Designing a nanobody against a putative pre-16S rRNA nuclease

How does a binder grip a helical surface where opposite charges sit among small nonpolar side chains? This site on a bacterial putative pre-16S rRNA nuclease mixes glutamate, aspartate and arginine with alanines, an isoleucine and an asparagine. Covering nonpolar atoms is generally favorable, but taking water away from the charged groups beside them has a cost.

The target sequence is: MDILKALGVDYGEVRIGIACSDDLGMFAHPLETVQACEANPIARIAEIIDQKSIEIIVIGMPRSLDGSYGKAAQKVSDFVDKITSAMPTIKVVTQDERFTTTLAQQKLHDAGHSIKSSRHLIDQAAAVEILQSYLDGKKYEPT

The starting nanobody, 113 residues long and with no reliably predicted position on the target, is: DVQLVESGGGLVQPGGSLRLSCAASESIANTRLMAWYRQGPGEQRELVAVIFRSGRAKYADSVKGRFTISRDNAKNMVYLLMSNLRPEDTAVYYCNRDFEDPWGQGTQVTVSS

Structure prediction before any mutation:
Amino acid sequence: MDILKALGVDYGEVRIGIACSDDLGMFAHPLETVQACEANPIARIAEIIDQKSIEIIVIGMPRSLDGSYGKAAQKVSDFVDKITSAMPTIKVVTQDERFTTTLAQQKLHDAGHSIKSSRHLIDQAAAVEILQSYLDGKKYEPT
Amino acid sequence: DVQLVESGGGLVQPGGSLRLSCAASESIANTRLMAWYRQGPGEQRELVAVIFRSGRAKYADSVKGRFTISRDNAKNMVYLLMSNLRPEDTAVYYCNRDFEDPWGQGTQVTVSS
């Protein structure tokens, strides 16, 4: 049984952070940042899915600190609808990211990076945290 | 904007073959992917085949082994060779670039016994 390859996605209207799981499905790694305004992001994601043999997309679903969903969540939902319309066979899972950005910033700080100096790392780090959170949850599920 | 014109549809008996063509008004050489979709009566449009700029192709399970997508960048053409056609393949077939608007007019394929 092949290990399911997963792609982590941190959606933004300007930049989309992408992360990919390792071959063992244990650790998320940064992959790239997609520029939404220069290229069709859905078509780029389809290329990545083909190139990396991805079977699952894990996309962050933002919440306000009070746990509600606002305009940012609606934009993510619209993006997911476009993905599923274009690629109906790919599995898309949303991951609650109410505190994911704070954790990503903390991990970059622990690795010696400042937020000010590494914009591209922040984009991809958020995607890594989204995907890693999903992978950690899967470790304890029966197969 | 790019225009996509599908052609090659028609009436065919079960087991028959057709080749659909899609002419693009702009170069497709650097287009990330080209796709064929189809929409049967009262159904949602569904993805049939994708060809990436690498030349690698992917297919819906329902058509795998029977349909072949190809592209000719020199002619700005995308093709769908359909063989061993079944009544379930009856639909309007649409060409698409990069999963974006615009869509072409489509070409009707009817497979009837």

Residues are numbered sequentially along each chain, not by an antibody scheme, and CDR1, CDR2 and CDR3 are the nanobody's variable loops. Every structure and binding outcome here comes from computational prediction, not measurement. Each mutant is made from, and compared with, the best design so far, called the working design.

What does Asp98Glu do in the binder's CDR3?

Prediction: The mutation is neutral, and the starting design is retained. The mutant can be placed on the target, with Glu98 resting against target Asn40 and Ala43 and making a backbone hydrogen bond to Asn40. These contacts do not explain the lack of a gain.

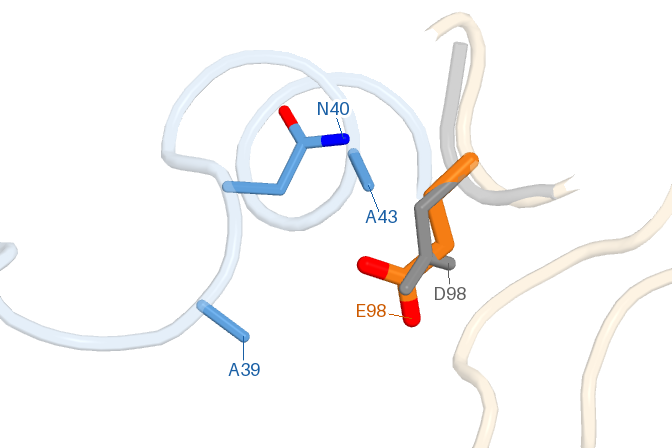
Asp98Glu, with the old side chain in gray, the new one in orange and target Ala39, Asn40 and Ala43 in blue. Only one of the repeated predictions is pictured each time, with dashes for its possible hydrogen bonds; some don't hold up in repeat predictions, and the text doesn't count them.

How does Phe52Met, in the binder's CDR2, fare?

Prediction: The effect is negative, so Phe52 stays. A flexible chain replaces a flat aromatic ring, but neither design docks convincingly, so no contacts account for the difference.

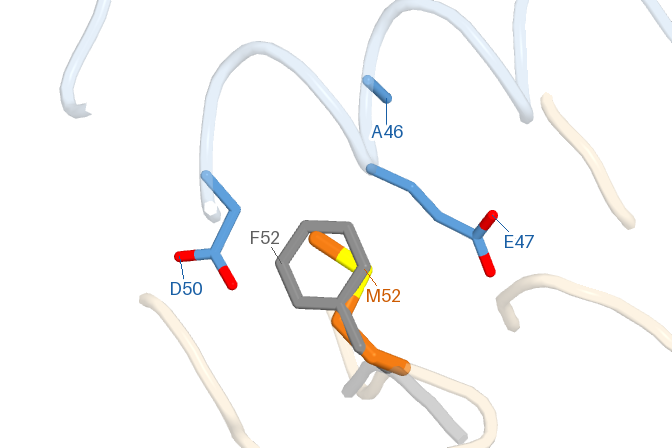
Phe52Met beside target Ala46, Glu47 and Asp50.

What follows from Arg56Ser in CDR2?

Prediction: The mutation is beneficial, and this mutant becomes the working design. The previously unplaced binder now has a defined position, with Ser56 hydrogen bonding to target Asp50. Although arginine could in principle pair with aspartate, a short polar side chain seems to fit this spot better.

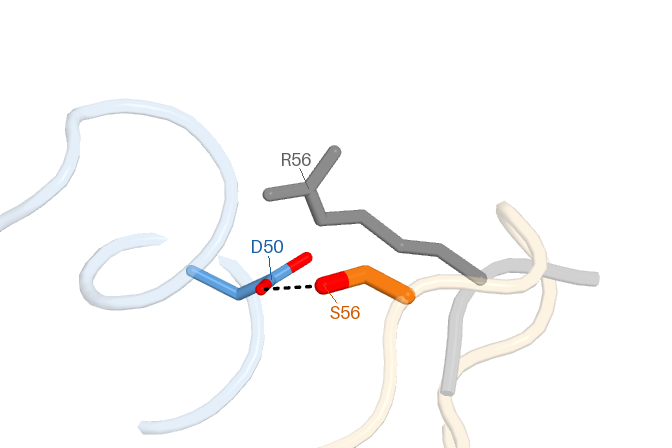
Arg56Ser with target Asp50.

What happens with Phe99Asp in CDR3?

Prediction: The effect is strongly negative, and Phe99 is kept. Its ring lies against target Ile42 and Ala86, whereas the aspartate mutant cannot be placed reliably. A small charged group is probably a poor cover for this nonpolar patch.

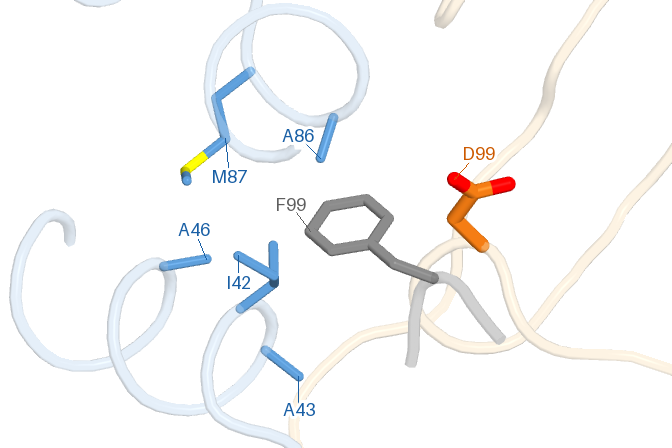
Phe99Asp laid onto the earlier design's pose, with target Ile42, Ala43, Ala46, Ala86 and Met87.

How does the design respond to Lys58Arg in CDR2?

Prediction: There is little change, so Lys58 remains. The lysine only grazes target Asp50, while arginine forms a salt bridge with it. An exposed ion pair often gains little over leaving both charges in water, which may be why the closer contact brings no advantage.

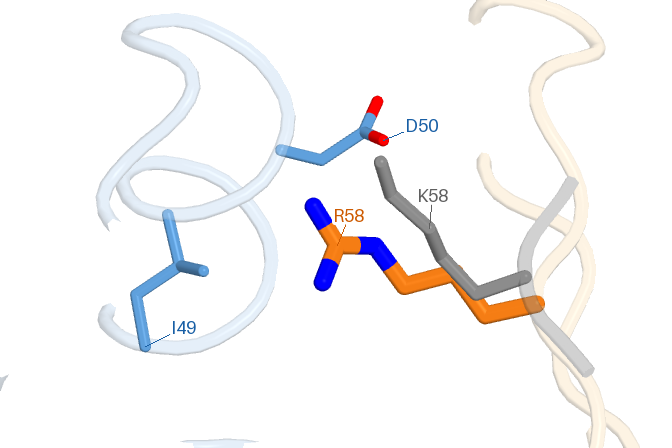
Lys58Arg near target Ile49 and Asp50.

What is the effect of Ser56Thr in CDR2?

Prediction: It is strongly deleterious, and Ser56 stays. Serine hydrogen bonds to target Asp50, but with threonine the binder has no dependable placement. Since both carry a hydroxyl, the extra methyl group may crowd the site or turn the hydroxyl away.

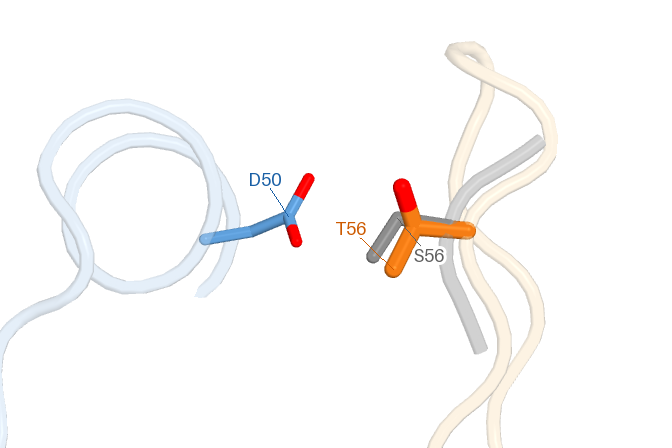
Ser56Thr beside target Asp50.

What does Ser56Ile do at the same position?

Prediction: The effect is strongly negative, and the mutant is set aside. Isoleucine lacks the hydroxyl that bonds to target Asp50, and no convincing complex emerges. Together with arginine and threonine, it suggests that this position has little room for anything larger than serine.

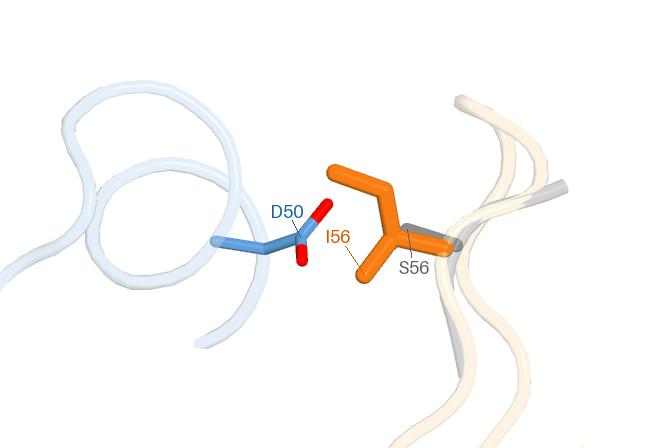
Ser56Ile superimposed on the earlier design's pose, with target Asp50.

How does Lys58Val in CDR2 turn out?

Prediction: It is highly deleterious, so Lys58 is retained. The binder loses its defined position even though the lysine only brushes target Asp50, a contact too light to explain the loss. Because arginine is tolerated, length or positive charge may matter here.

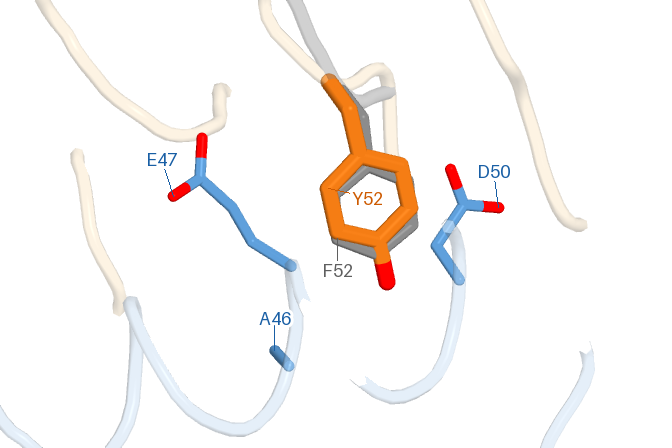
Lys58Val laid onto the earlier design's pose, near target Asp50.

What comes of Phe99Val in CDR3?

Prediction: The mutation has a large negative effect and is dropped. Phenylalanine's packing against target Ile42 and Ala86 gives way to an uncertain complex. With both valine and aspartate failing, nonpolar character alone appears insufficient, and the reach of a ring may be needed.

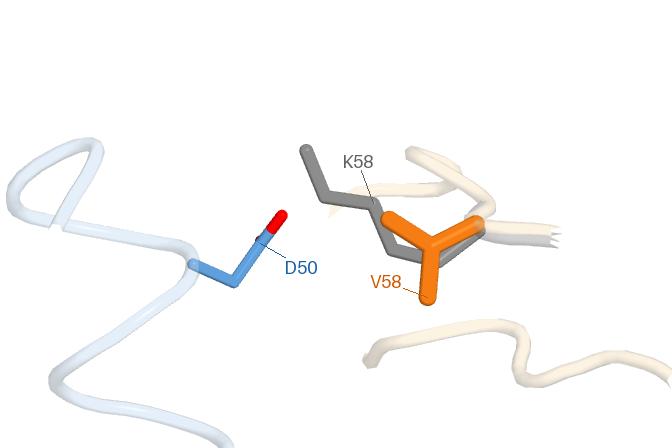
Phe99Val overlaid on the earlier design's pose, with target Ile42, Ala43, Ala46, Ala86 and Met87.

What does Phe52Tyr do in CDR2?

Prediction: It is neutral, leaving Phe52 in the working design. Both rings lie across target Ala46, Glu47 and Asp50. The shared aromatic face probably does the work, with the added hydroxyl contributing little.

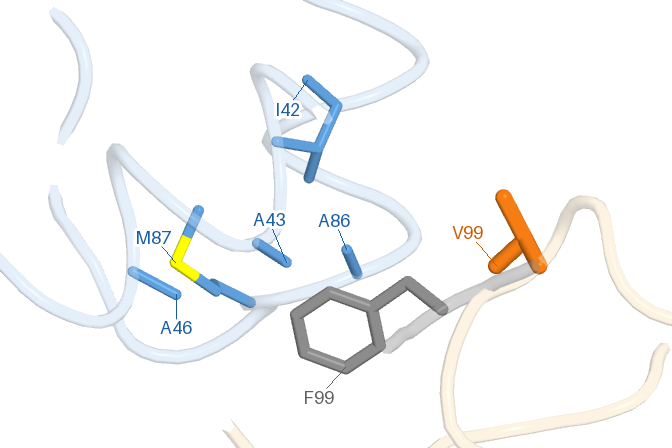
Phe52Tyr with target Ala46, Glu47 and Asp50.

How does Arg53His in CDR2 affect the design?

Prediction: The effect is negligible, and Arg53 stays. Arginine makes a salt bridge with target Glu47 but also sits near the like charge of target Arg44, while histidine only skims Glu47. Losing an attraction and a repulsion together may leave the balance unchanged.

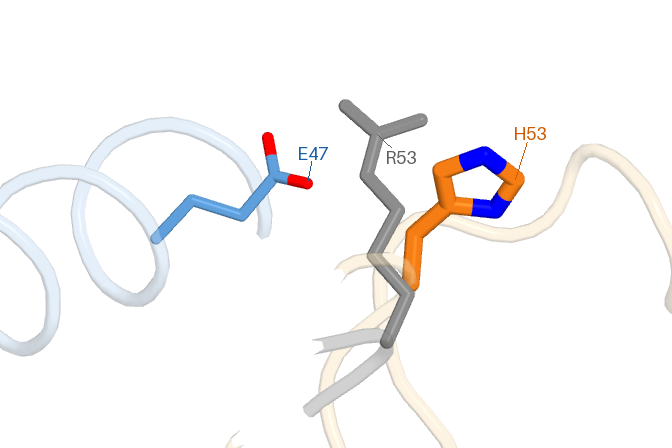
Arg53His beside target Glu47.

What is the result of Glu100Leu in CDR3?

Prediction: The mutation is neutral and is not carried forward. Glu100 both rests against target Asn40 and hydrogen bonds to it, whereas leucine keeps only the packing. That hydrogen bond seems to be worth little, perhaps because water can replace it.

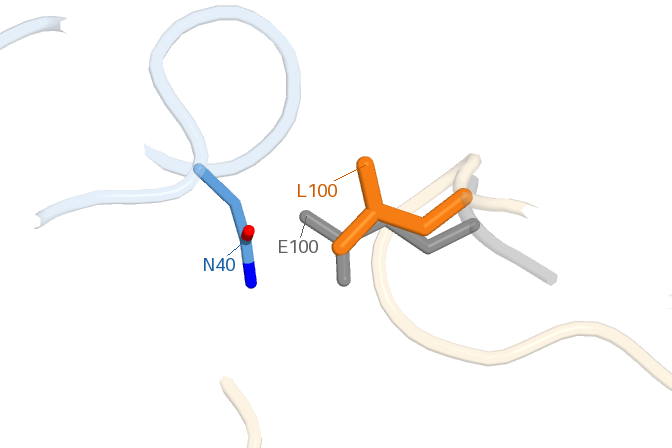
Glu100Leu with target Asn40.

How does Glu100Tyr fare at that position?

Prediction: It makes no appreciable difference, so Glu100 remains. Tyrosine also touches target Asn40 without the hydrogen bond. Acidic, aliphatic and aromatic side chains perform alike, suggesting a permissive position.

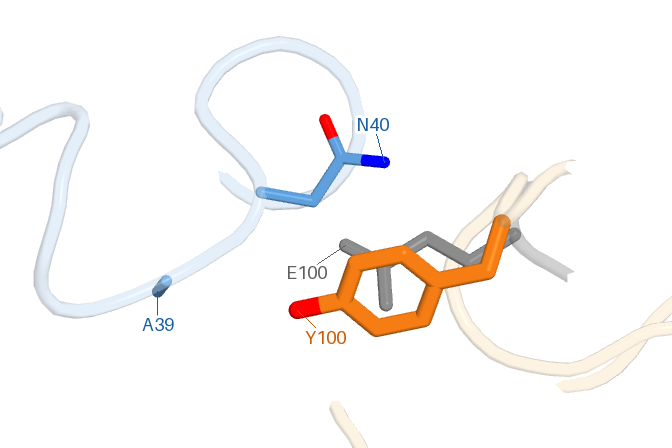
Glu100Tyr near target Ala39 and Asn40.

What happens with Asp98Leu in CDR3?

Prediction: The effect is negative, and Asp98 is kept. In the working design it contacts target Ala43 and makes a backbone hydrogen bond to target Asn40. The mutant docks differently, with Leu98 against target Leu108. As glutamate is tolerated in the starting design, an acidic residue may help favor the Asn40 site, though the altered placement prevents a simple local explanation.

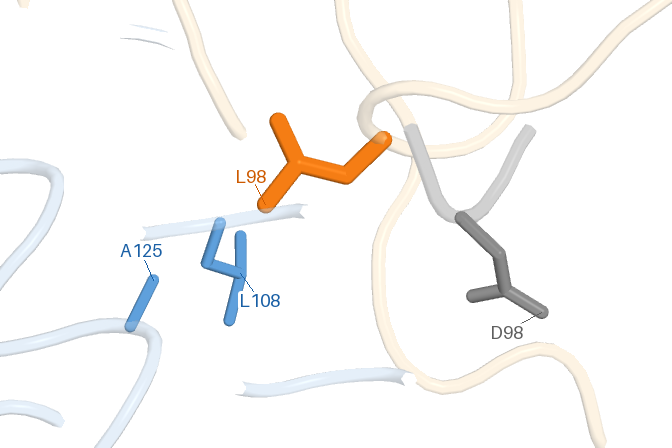
Asp98Leu with the old binder laid onto the new pose, showing target Leu108 and Ala125.

What follows from Phe52Val in CDR2?

Prediction: It is strongly deleterious and is discarded. Phenylalanine spans target Ala46, Glu47 and Asp50, while the valine mutant has no trustworthy placement. A short branched side chain probably cannot cover that stretch of helix.

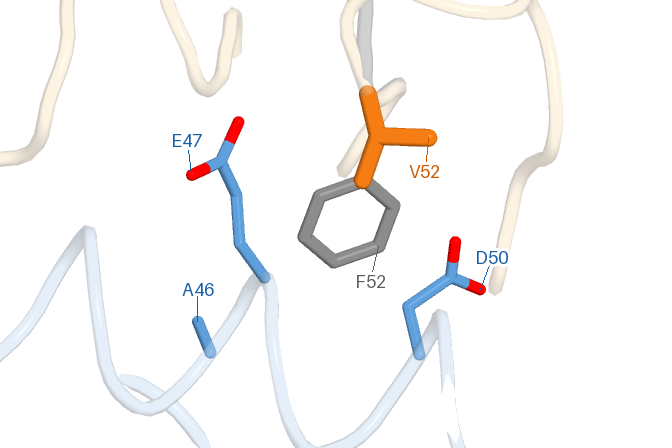
Phe52Val superimposed on the earlier design's pose, with target Ala46, Glu47 and Asp50.

What does Phe52Leu do at the same position?

Prediction: The effect is strongly negative, so Phe52 stays. Leucine is larger than valine, yet the packing on target Ala46, Glu47 and Asp50 again gives way to an uncertain complex. Methionine, valine and leucine all lose ground while tyrosine does not, which points to a need for a flat ring.

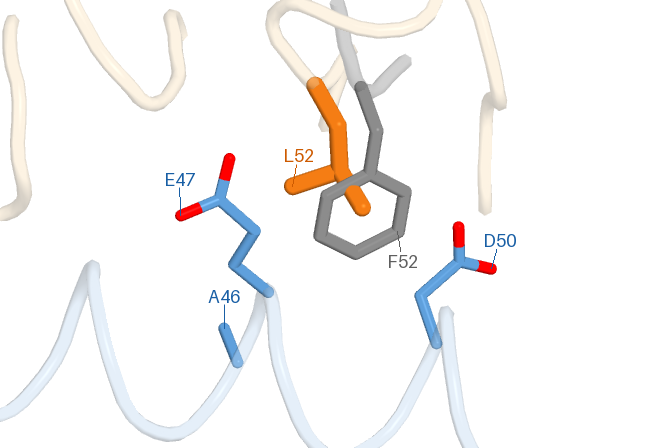
Phe52Leu beside target Ala46, Glu47 and Asp50.

How does the design respond to Arg32Ile in CDR1?

Prediction: The effect is strongly positive, and this mutant becomes the working design. Arg32 lies against target Ala43, Arg44 and Glu47, forming a salt bridge with Glu47 but bringing its charge close to Arg44. Isoleucine covers the same three residues with no charge. Relief of repulsion and a lower cost of shedding water plausibly outweigh the loss of both the salt bridge and the backbone hydrogen bond between binder Asp98 and target Asn40.

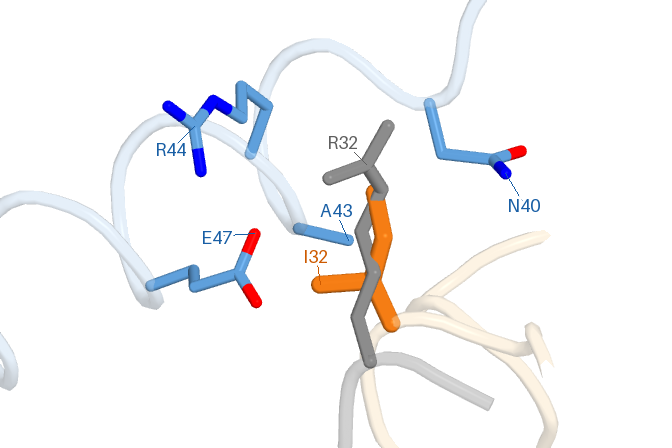
Arg32Ile with target Asn40, Ala43, Arg44 and Glu47.

What is the effect of Phe99Tyr in CDR3?

Prediction: It is beneficial, and Tyr99 joins the working design. Both rings contact target Ile42, Ala43 and Ala86, so the contacts do not explain the gain. Tyrosine does preserve the aromatic surface that aspartate and valine lack.

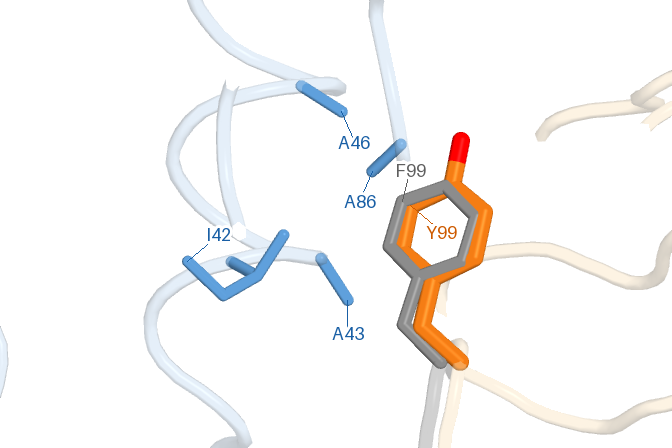
Phe99Tyr beside target Ile42, Ala43, Ala46 and Ala86.

The best design overall carries Arg32Ile, Arg56Ser and Phe99Tyr. It is predicted to be far better than the starting nanobody, and its interface is modelled with confidence.

Its sequence is: DVQLVESGGGLVQPGGSLRLSCAASESIANTILMAWYRQGPGEQRELVAVIFRSGSAKYADSVKGRFTISRDNAKNMVYLLMSNLRPEDTAVYYCNRDYEDPWGQGTQVTVSS

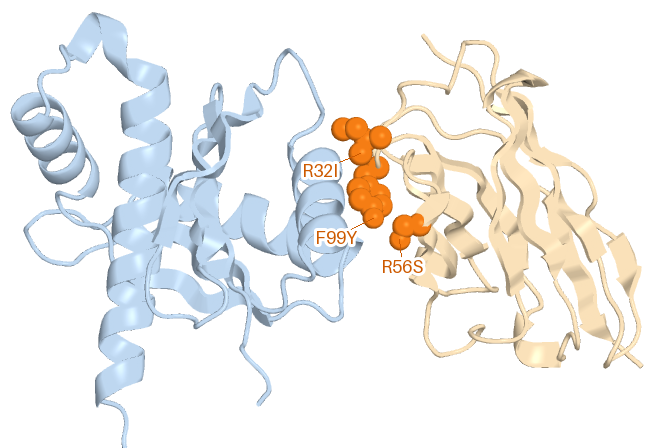
The whole final complex, with the target in pale blue, the binder in pale orange and the side chains that differ from the start as orange spheres.

What does this target want from a binder?

The predictions favor aromatic rings at two binder positions: phenylalanine or tyrosine at 52, across target Ala46, Glu47 and Asp50, and preferably tyrosine at 99, over target Ile42, Ala43 and Ala86. At binder position 32 they strongly favor uncharged isoleucine over arginine, against target Ala43, Arg44 and Glu47. Near target Asp50 they favor a small hydrogen-bonding serine at 56 and a long, positive side chain at 58, where lysine forms a salt bridge in the final model.

Other binder positions look more forgiving. Arg53 pairs with target Glu47 but can give way to histidine, and Glu100, beside target Asn40, can become leucine or tyrosine. Binder Asp98 and Leu33 both touch target Ala43; the first accepts glutamate in the starting design, and the second is untested.

The predictions argue against nonaromatic residues at binder positions 52 and 99, side chains bulkier than serine at 56, valine at 58 and leucine at 98. On this surface, they favor side chains of suitable size and shape over extra salt bridges.